# Minibinder mutations at the N-terminal domain of a phage integrase

The target was the N-terminal SAM-like domain of a phage integrase from Thomasclavelia cocleata. The site examined spanned several of its helices and neighbouring loops, with a mix of aromatic, aliphatic and charged side chains. All structures and binding outcomes described here were predicted computationally, not measured.

Target sequence: MVFKNILNEVYYEYMEYEGKQVRGYNTIVYYENTMKNYIENSIGRMKIRFIKYKQLQDYFNELEKNKSHTTAVNAKKVIFATL

Starting minibinder, 94 residues: MSAEERLRRARAALDRLLAEALARIRDEDERESFEFFLDLFRSQKSPHGVYFAARLLYYSALEVFESEGIPSEEFEREYERLFERYLEDLRRAQ

Each design was made from the running best and compared with it, and every mutation was in the binder. The starting design, which had no reliable placement on the target, served as the first running best.

## Binder helices 2 and 3

The first design, S33→I, replaced a small hydroxyl side chain in helix 2 with a branched hydrocarbon, at a position with no contacts yet assignable. It was predicted to bind worse. The complex remained poorly defined, so no specific interaction could account for the decline.

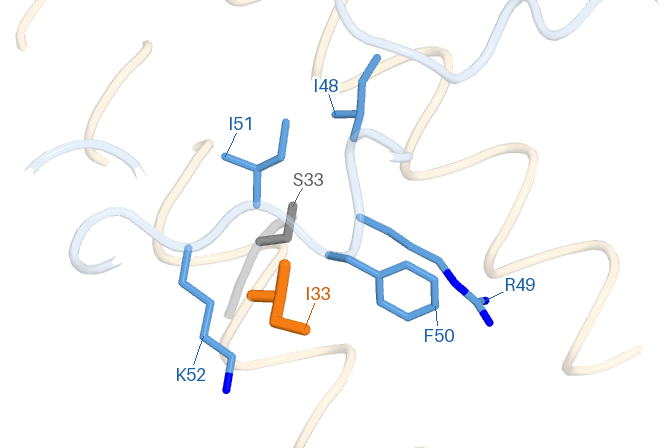
S33→I near target I48, R49 and I51, with the old side chain in gray, the new one in orange and target residues in blue. Only one of the repeated predictions is pictured each time, with dashes for its possible hydrogen bonds; only those that persist from model to model count as bonds in the text.

R55→N exchanged a long, positive side chain in helix 3 for a short, neutral one, again with no known partners. This design underperformed in silico. Its position on the target was also uncertain, leaving the cause unresolved.

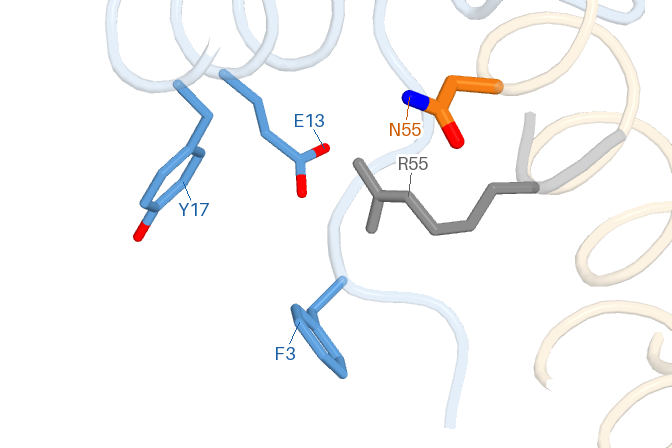
R55→N with target F3, E13 and Y17.

A53→S added a hydroxyl to an alanine in helix 3 whose contacts were likewise unknown. The design was predicted to bind better and became the running best. The binder now adopted a defined pose, with helices 2 and 3 against the target, yet S53 itself made no consistent contact with it. The benefit may have been indirect, perhaps through the arrangement of the binder's helices.

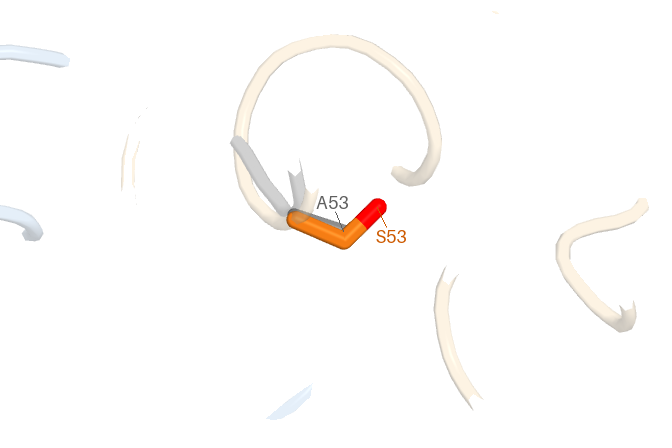
A53→S, with no target residue close enough to be drawn.

## Aromatic and aliphatic side chains on the binding face

Y59→S removed a helix 3 ring that lay against target K4 and E13 and hydrogen-bonded to the latter. Predicted binding was about the same, and the mutation was not kept. S59 only grazed target F3, and the pose shifted. Binder H48 and Y51 left target Y14, and Y51 also left target E18, while binder H48 reached target Y17 and binder E30 reached target F50. These gains may have offset the losses, making the tyrosine dispensable.

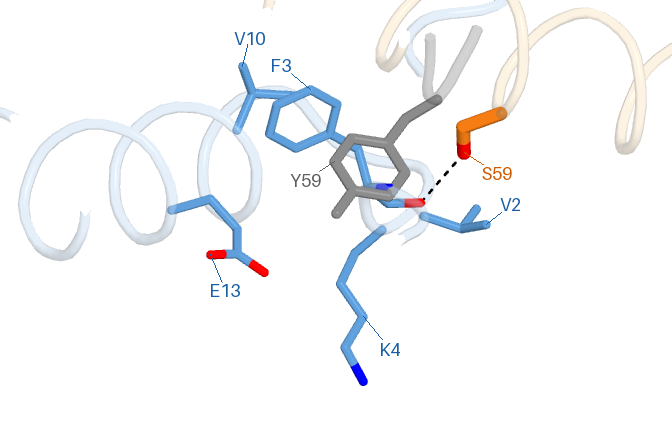
Y59→S with target F3, K4 and E13.

In helix 2, F36→L replaced a phenylalanine that rested on target Y53 and L56. The design underperformed by a wide margin in silico and could no longer be placed reliably. Leucine is hydrophobic but smaller and lacks a flat ring, so it may have covered too little of this patch in this version of the interface.

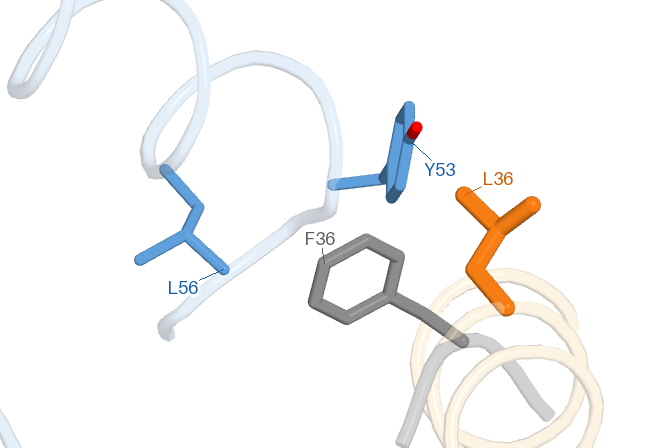
F36→L with target Y53 and L56.

L56→I moved the branch point of a helix 3 side chain that contacted target L7, V10 and I48. The design performed comparably in silico, and the running best stood. Of those partners, I56 retained only V10. In the shifted pose, binder S33 met target F50, binder F36 replaced L40 against target F80, and binder Y51 met target Y17, while binder H48 and Y51 lost target Y14. The interface appeared to absorb the change in shape by redistributing its contacts.

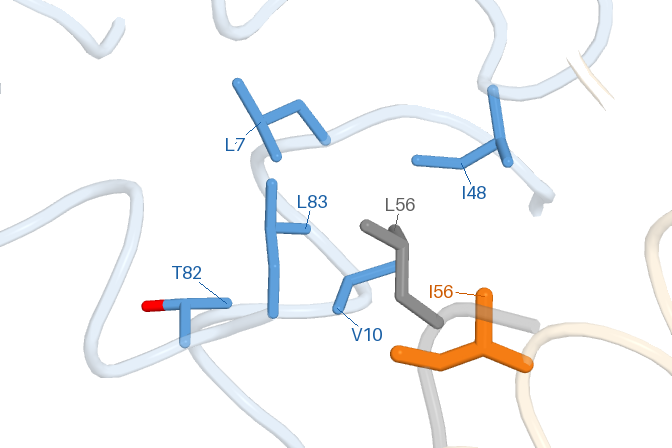
L56→I with target L7, V10 and I48.

The next design combined F36→L/L40→T/H48→Y. In helix 2, F36 had touched target Y53 and L56, and L40 had touched target F80. In helix 3, H48 had lain against target Y14, E18 and V22. Predicted binding was far worse, with no dependable pose. F36→L had already caused a large decline alone, so the effects of the more polar threonine and the larger tyrosine could not be judged.

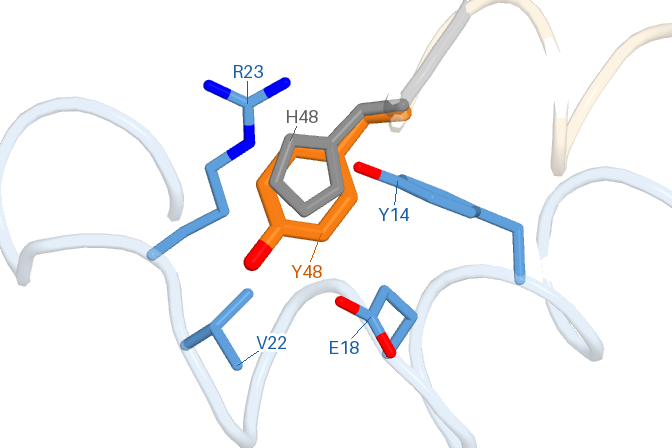
H48→Y with target Y14, E18 and V22.

Y59→P revisited the tyrosine that contacted target K4 and E13. This design was predicted to bind much worse, and its placement became uncertain. Because serine had been tolerated here, loss of the ring was an unlikely explanation. Proline cannot donate a backbone hydrogen bond and probably distorted helix 3.

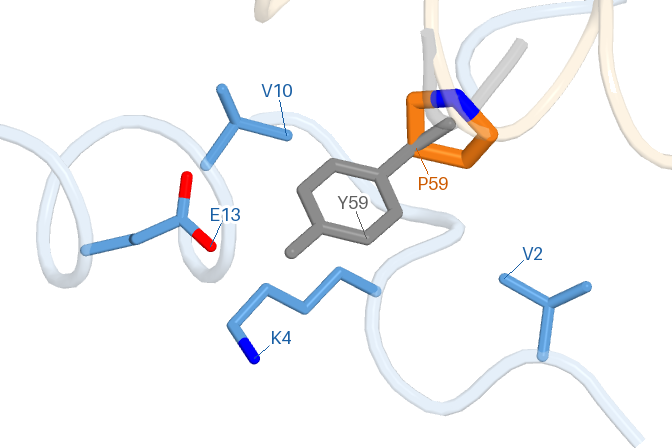
Y59→P with target K4, V10 and E13.

## Polar contacts and the rim of the interface

E32→D/L40→I/Y51→W altered a salt bridge between binder E32 and target K52, the contact of binder L40 with target F80, and that of binder Y51 with target Y14 and E18. The combination underperformed in silico and gave no well-defined complex. A shorter acid, a reshaped aliphatic group or a bulkier ring could each have disturbed the fit.

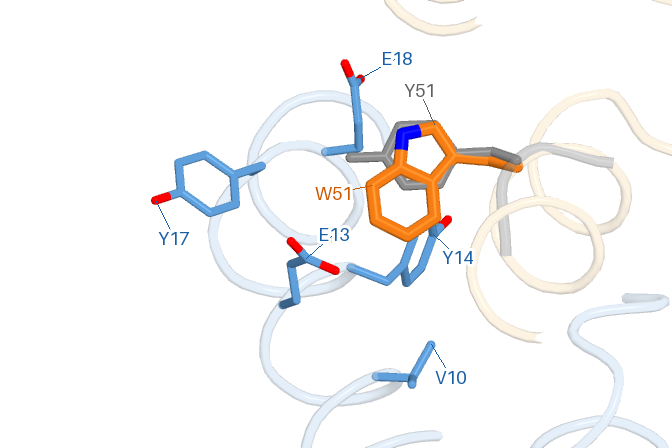
Y51→W with target Y14, Y17 and E18.

S33→E/V64→I/L90→V involved helices 2, 3 and 4. S33 had hydrogen-bonded to the backbone of target I48 and I51 and touched target R49. Binder V64 also lay against R49, whereas L90 only brushed target E18. The design was predicted to bind far worse, and its pose was unresolved. Glutamate may have been too long for a serine site so close to the target backbone, which would also fit the earlier result with isoleucine, although the accompanying mutations could have contributed.

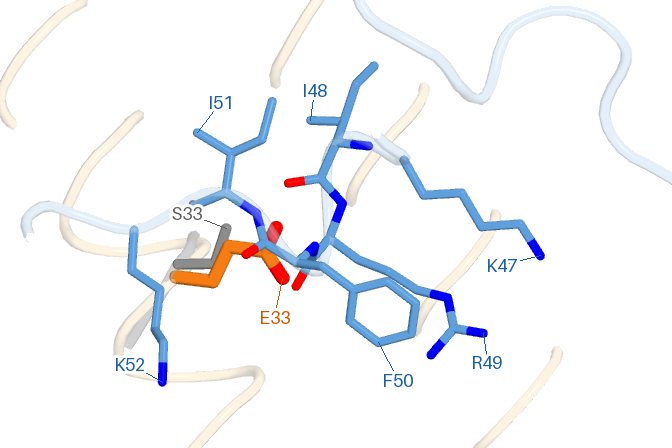
S33→E with target I48, R49 and I51.

E30→T/R55→N/E63→Y removed charges from helices 2 and 3. Binder E30 and E63 had each formed a salt bridge with target R49, E63 had also touched target N5, and binder R55 had paired with target E13. In silico, the design underperformed the running best and had no settled position. Loss of charge pairing was a plausible cause, though no single mutation could be held responsible.

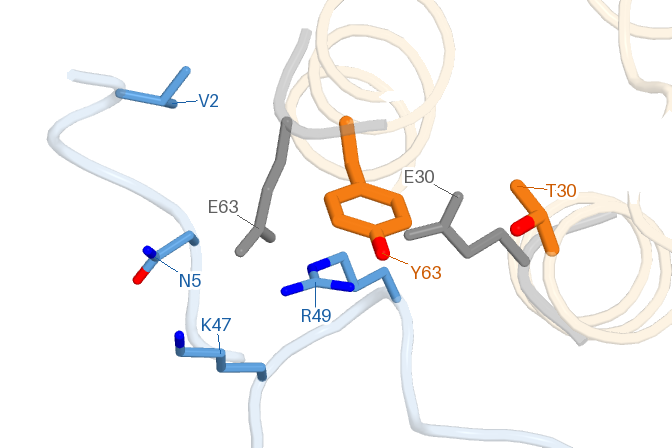
E63→Y and E30→T with target N5, K47 and R49.

L57→A shortened a helix 3 leucine that had no persistent contact with the target. Predicted binding was worse, and the pose became unreliable. Interface contacts did not explain this; the leucine may have supported the binder's own fold.

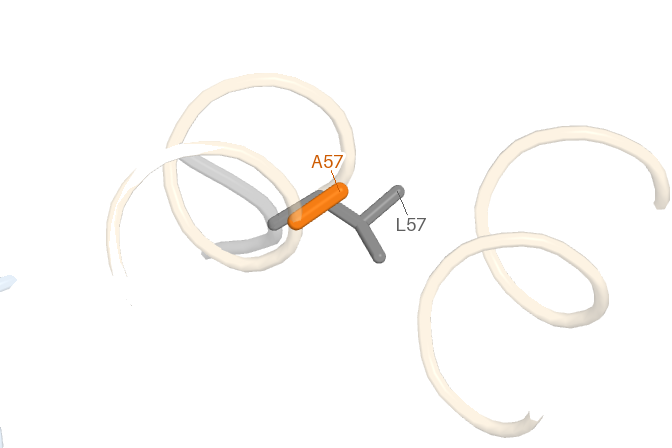
L57→A, with no target residue near enough to appear.

In Q44→V/F52→L/Q94→N, both glutamines were loop residues with marginal contacts: Q44 with target F80, A81 and T82, and Q94 with target E18 and V22. F52, in helix 3, was nestled among target V10, Y11, Y14 and A81. The design underperformed heavily in silico, without a credible placement. Loss of the ring from this largely hydrophobic patch was the most likely cause, but it was not tested separately.

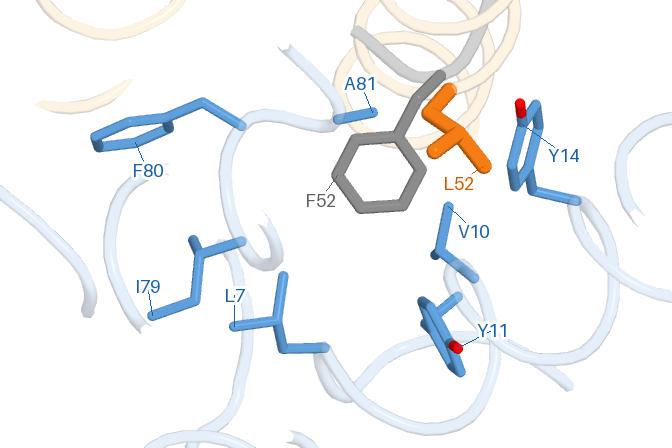
F52→L with target V10, Y11, Y14 and A81.

E32→D was then made alone, shortening the helix 2 acid that lay along target K52 and formed a salt bridge with it. The design was predicted to bind far worse, and no clear pose emerged. Since the charge was unchanged, reach or aspartate's lower helix propensity probably mattered. The decline was larger than when L40→I and Y51→W accompanied it, suggesting that the effects were not additive.

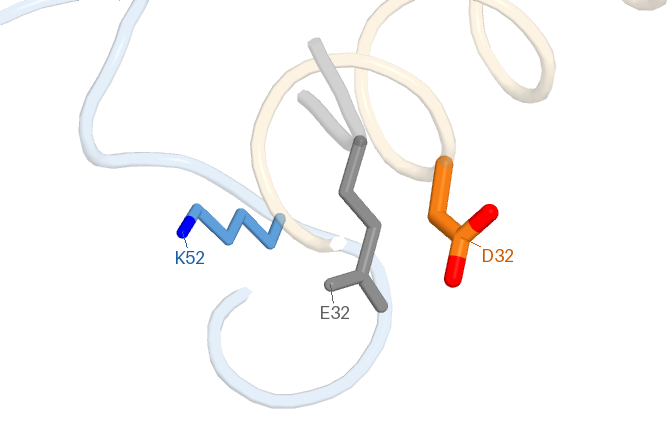
E32→D with target K52.

E63→K reversed the charge of the helix 3 residue that touched target N5 and paired with target R49. Predicted binding fell sharply, and the binder lost its defined position. A lysine facing target R49, with target K47 nearby, would be expected to turn attraction into repulsion.

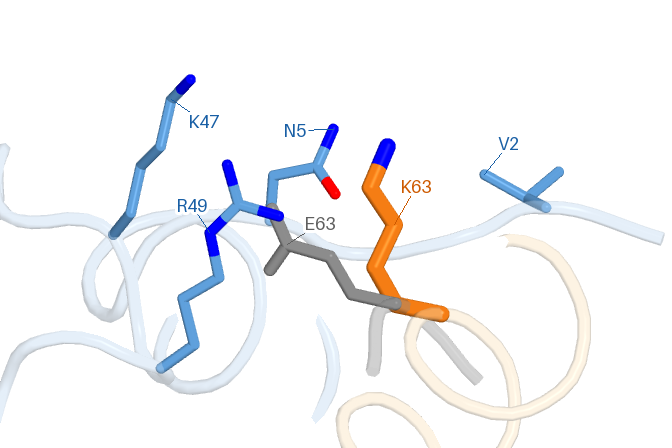
E63→K with target N5, K47 and R49.

## The surface around target I48 and F80

S46→N/Y59→S/S60→V changed a loop residue and adjacent positions in helix 3. S46 had lightly touched target A81, Y59 had contacted target K4 and E13, and S60 had only skimmed target I48 and R49. The design outperformed the running best in silico, and all three mutations were carried forward.

V60 now sat firmly against target I48 and R49, while N46 and S59 made slight contact with target E18 and N5, respectively. The pose shifted: binder F36 gained target F80 and L83, and binder H48 hydrogen-bonded to target Y17. Binder H48 and Y51 lost target Y14, and Y51 also lost target E18. As Y59→S alone had been neutral, better nonpolar contact through valine was a reasonable explanation, though N46 or the combination could also have mattered.

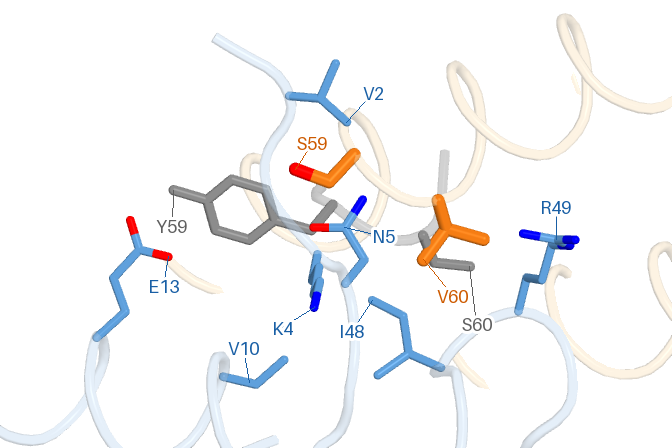
Y59→S and S60→V with target N5, E13, I48 and R49.

E30→D/Q44→M/E63→L again changed the binder acids that formed salt bridges with target R49. E63 now also hydrogen-bonded to target N5, and the loop residue Q44 grazed target L83. This design was predicted to bind much worse and could not be positioned with confidence. Shortening one acid and removing the other probably weakened the pairing with R49, consistent with the other substitutions at binder position 63, but the mutations were not separated.

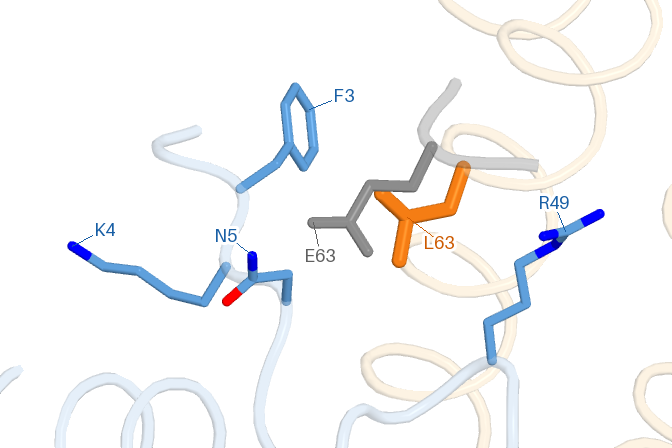
E63→L with target F3, N5 and R49.

F37→L reduced a helix 2 side chain that contacted target I48, I51 and L83. Predicted binding improved, and the design became the running best. L37 kept only the contact with I48. Elsewhere, binder L56 took over target L83 from binder F36, and binder S59 formed a hydrogen bond to target N5. The smaller side chain may have let helix 3 settle more favorably against the target.

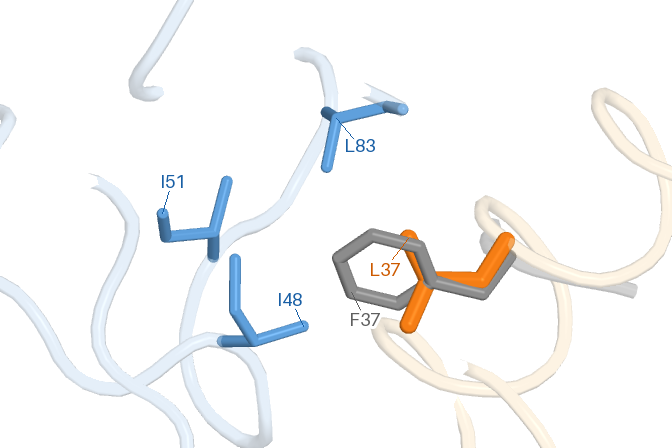
F37→L with target I48, I51 and L83.

F36→L/Q44→K/E84→R was made on that background. Binder F36 now touched target K52, Y53, L56 and F80, Q44 still grazed target L83, and E84, in helix 4, had no stable target contact. The design outperformed the running best in silico and was kept.

L36 retained target K52, Y53 and L56 and exchanged F80 for I51. K44 hydrogen-bonded to the backbone of target F80, while R84 made no lasting contact. Binder D39 gained a hydrogen bond to target Y53, binder L56 regained target I48, and binder E30 and S33 lost target F50. F36→L had been strongly unfavorable earlier, so either the remodelled interface accommodated it or the accompanying mutations outweighed its cost.

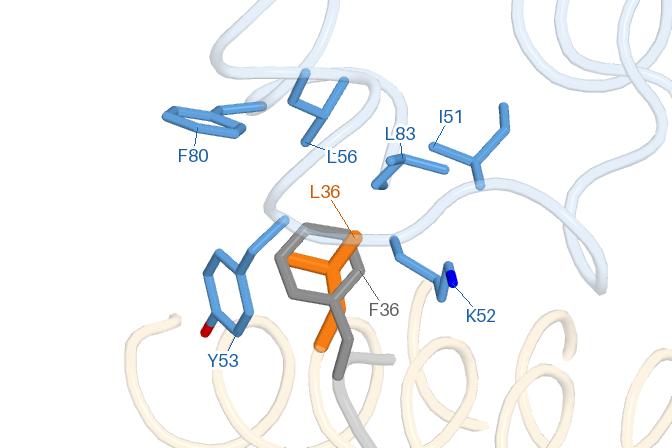
F36→L with target I51, K52, Y53 and L56.

## The resulting interface

This last design was the best overall. It carried F36→L/F37→L/Q44→K/S46→N/A53→S/Y59→S/S60→V/E84→R and was predicted to bind far better than the starting design, with a confidently modelled interface.

Final sequence: MSAEERLRRARAALDRLLAEALARIRDEDERESFELLLDLFRSKKNPHGVYFSARLLYSVALEVFESEGIPSEEFEREYERLFRRYLEDLRRAQ

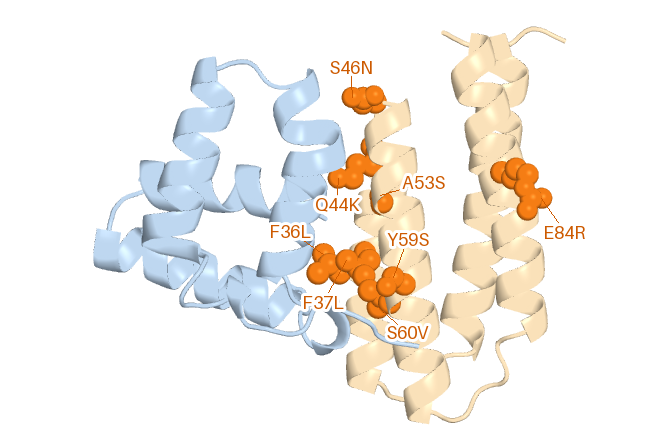
The final complex, with the target in pale blue, the binder in pale orange and side chains that differ from the start as orange spheres.

The predictions favored a hydrophobic centre supplied by binder helices 2 and 3. Binder L36, L37 and L40 together covered target I48, I51, Y53, L56, F80 and L83. Binder L56 and V60 met target I48 from helix 3, and the rings of binder F52 and Y51 lay against target Y17, with F52 also reaching target V10 and Y14. Fit appeared to matter more than size: leucine was preferred to phenylalanine at binder position 37, whereas at position 36 it featured in an improvement only alongside other changes.

Around that centre, the predictions favored acids facing the target's basic loop region. Binder E30 and E63 paired with target R49, E63 also with target K47, and binder D29 with target K52, against which binder E32 rested. Binder R55 supplied the opposite charge for target E13. Serines suited binder position 33, next to the backbone of target I48 and I51, and position 59, next to target N5. Further hydrogen bonds joined binder D39, K44 and N46 to target Y53, the F80 backbone and E18, respectively.

Away from the contact surface, the predictions favored serine at binder position 53 and retention of L57. They disfavored bulkier residues at binder position 33, shortening E32, proline at position 59 within helix 3, and loss of the negative charge at position 63.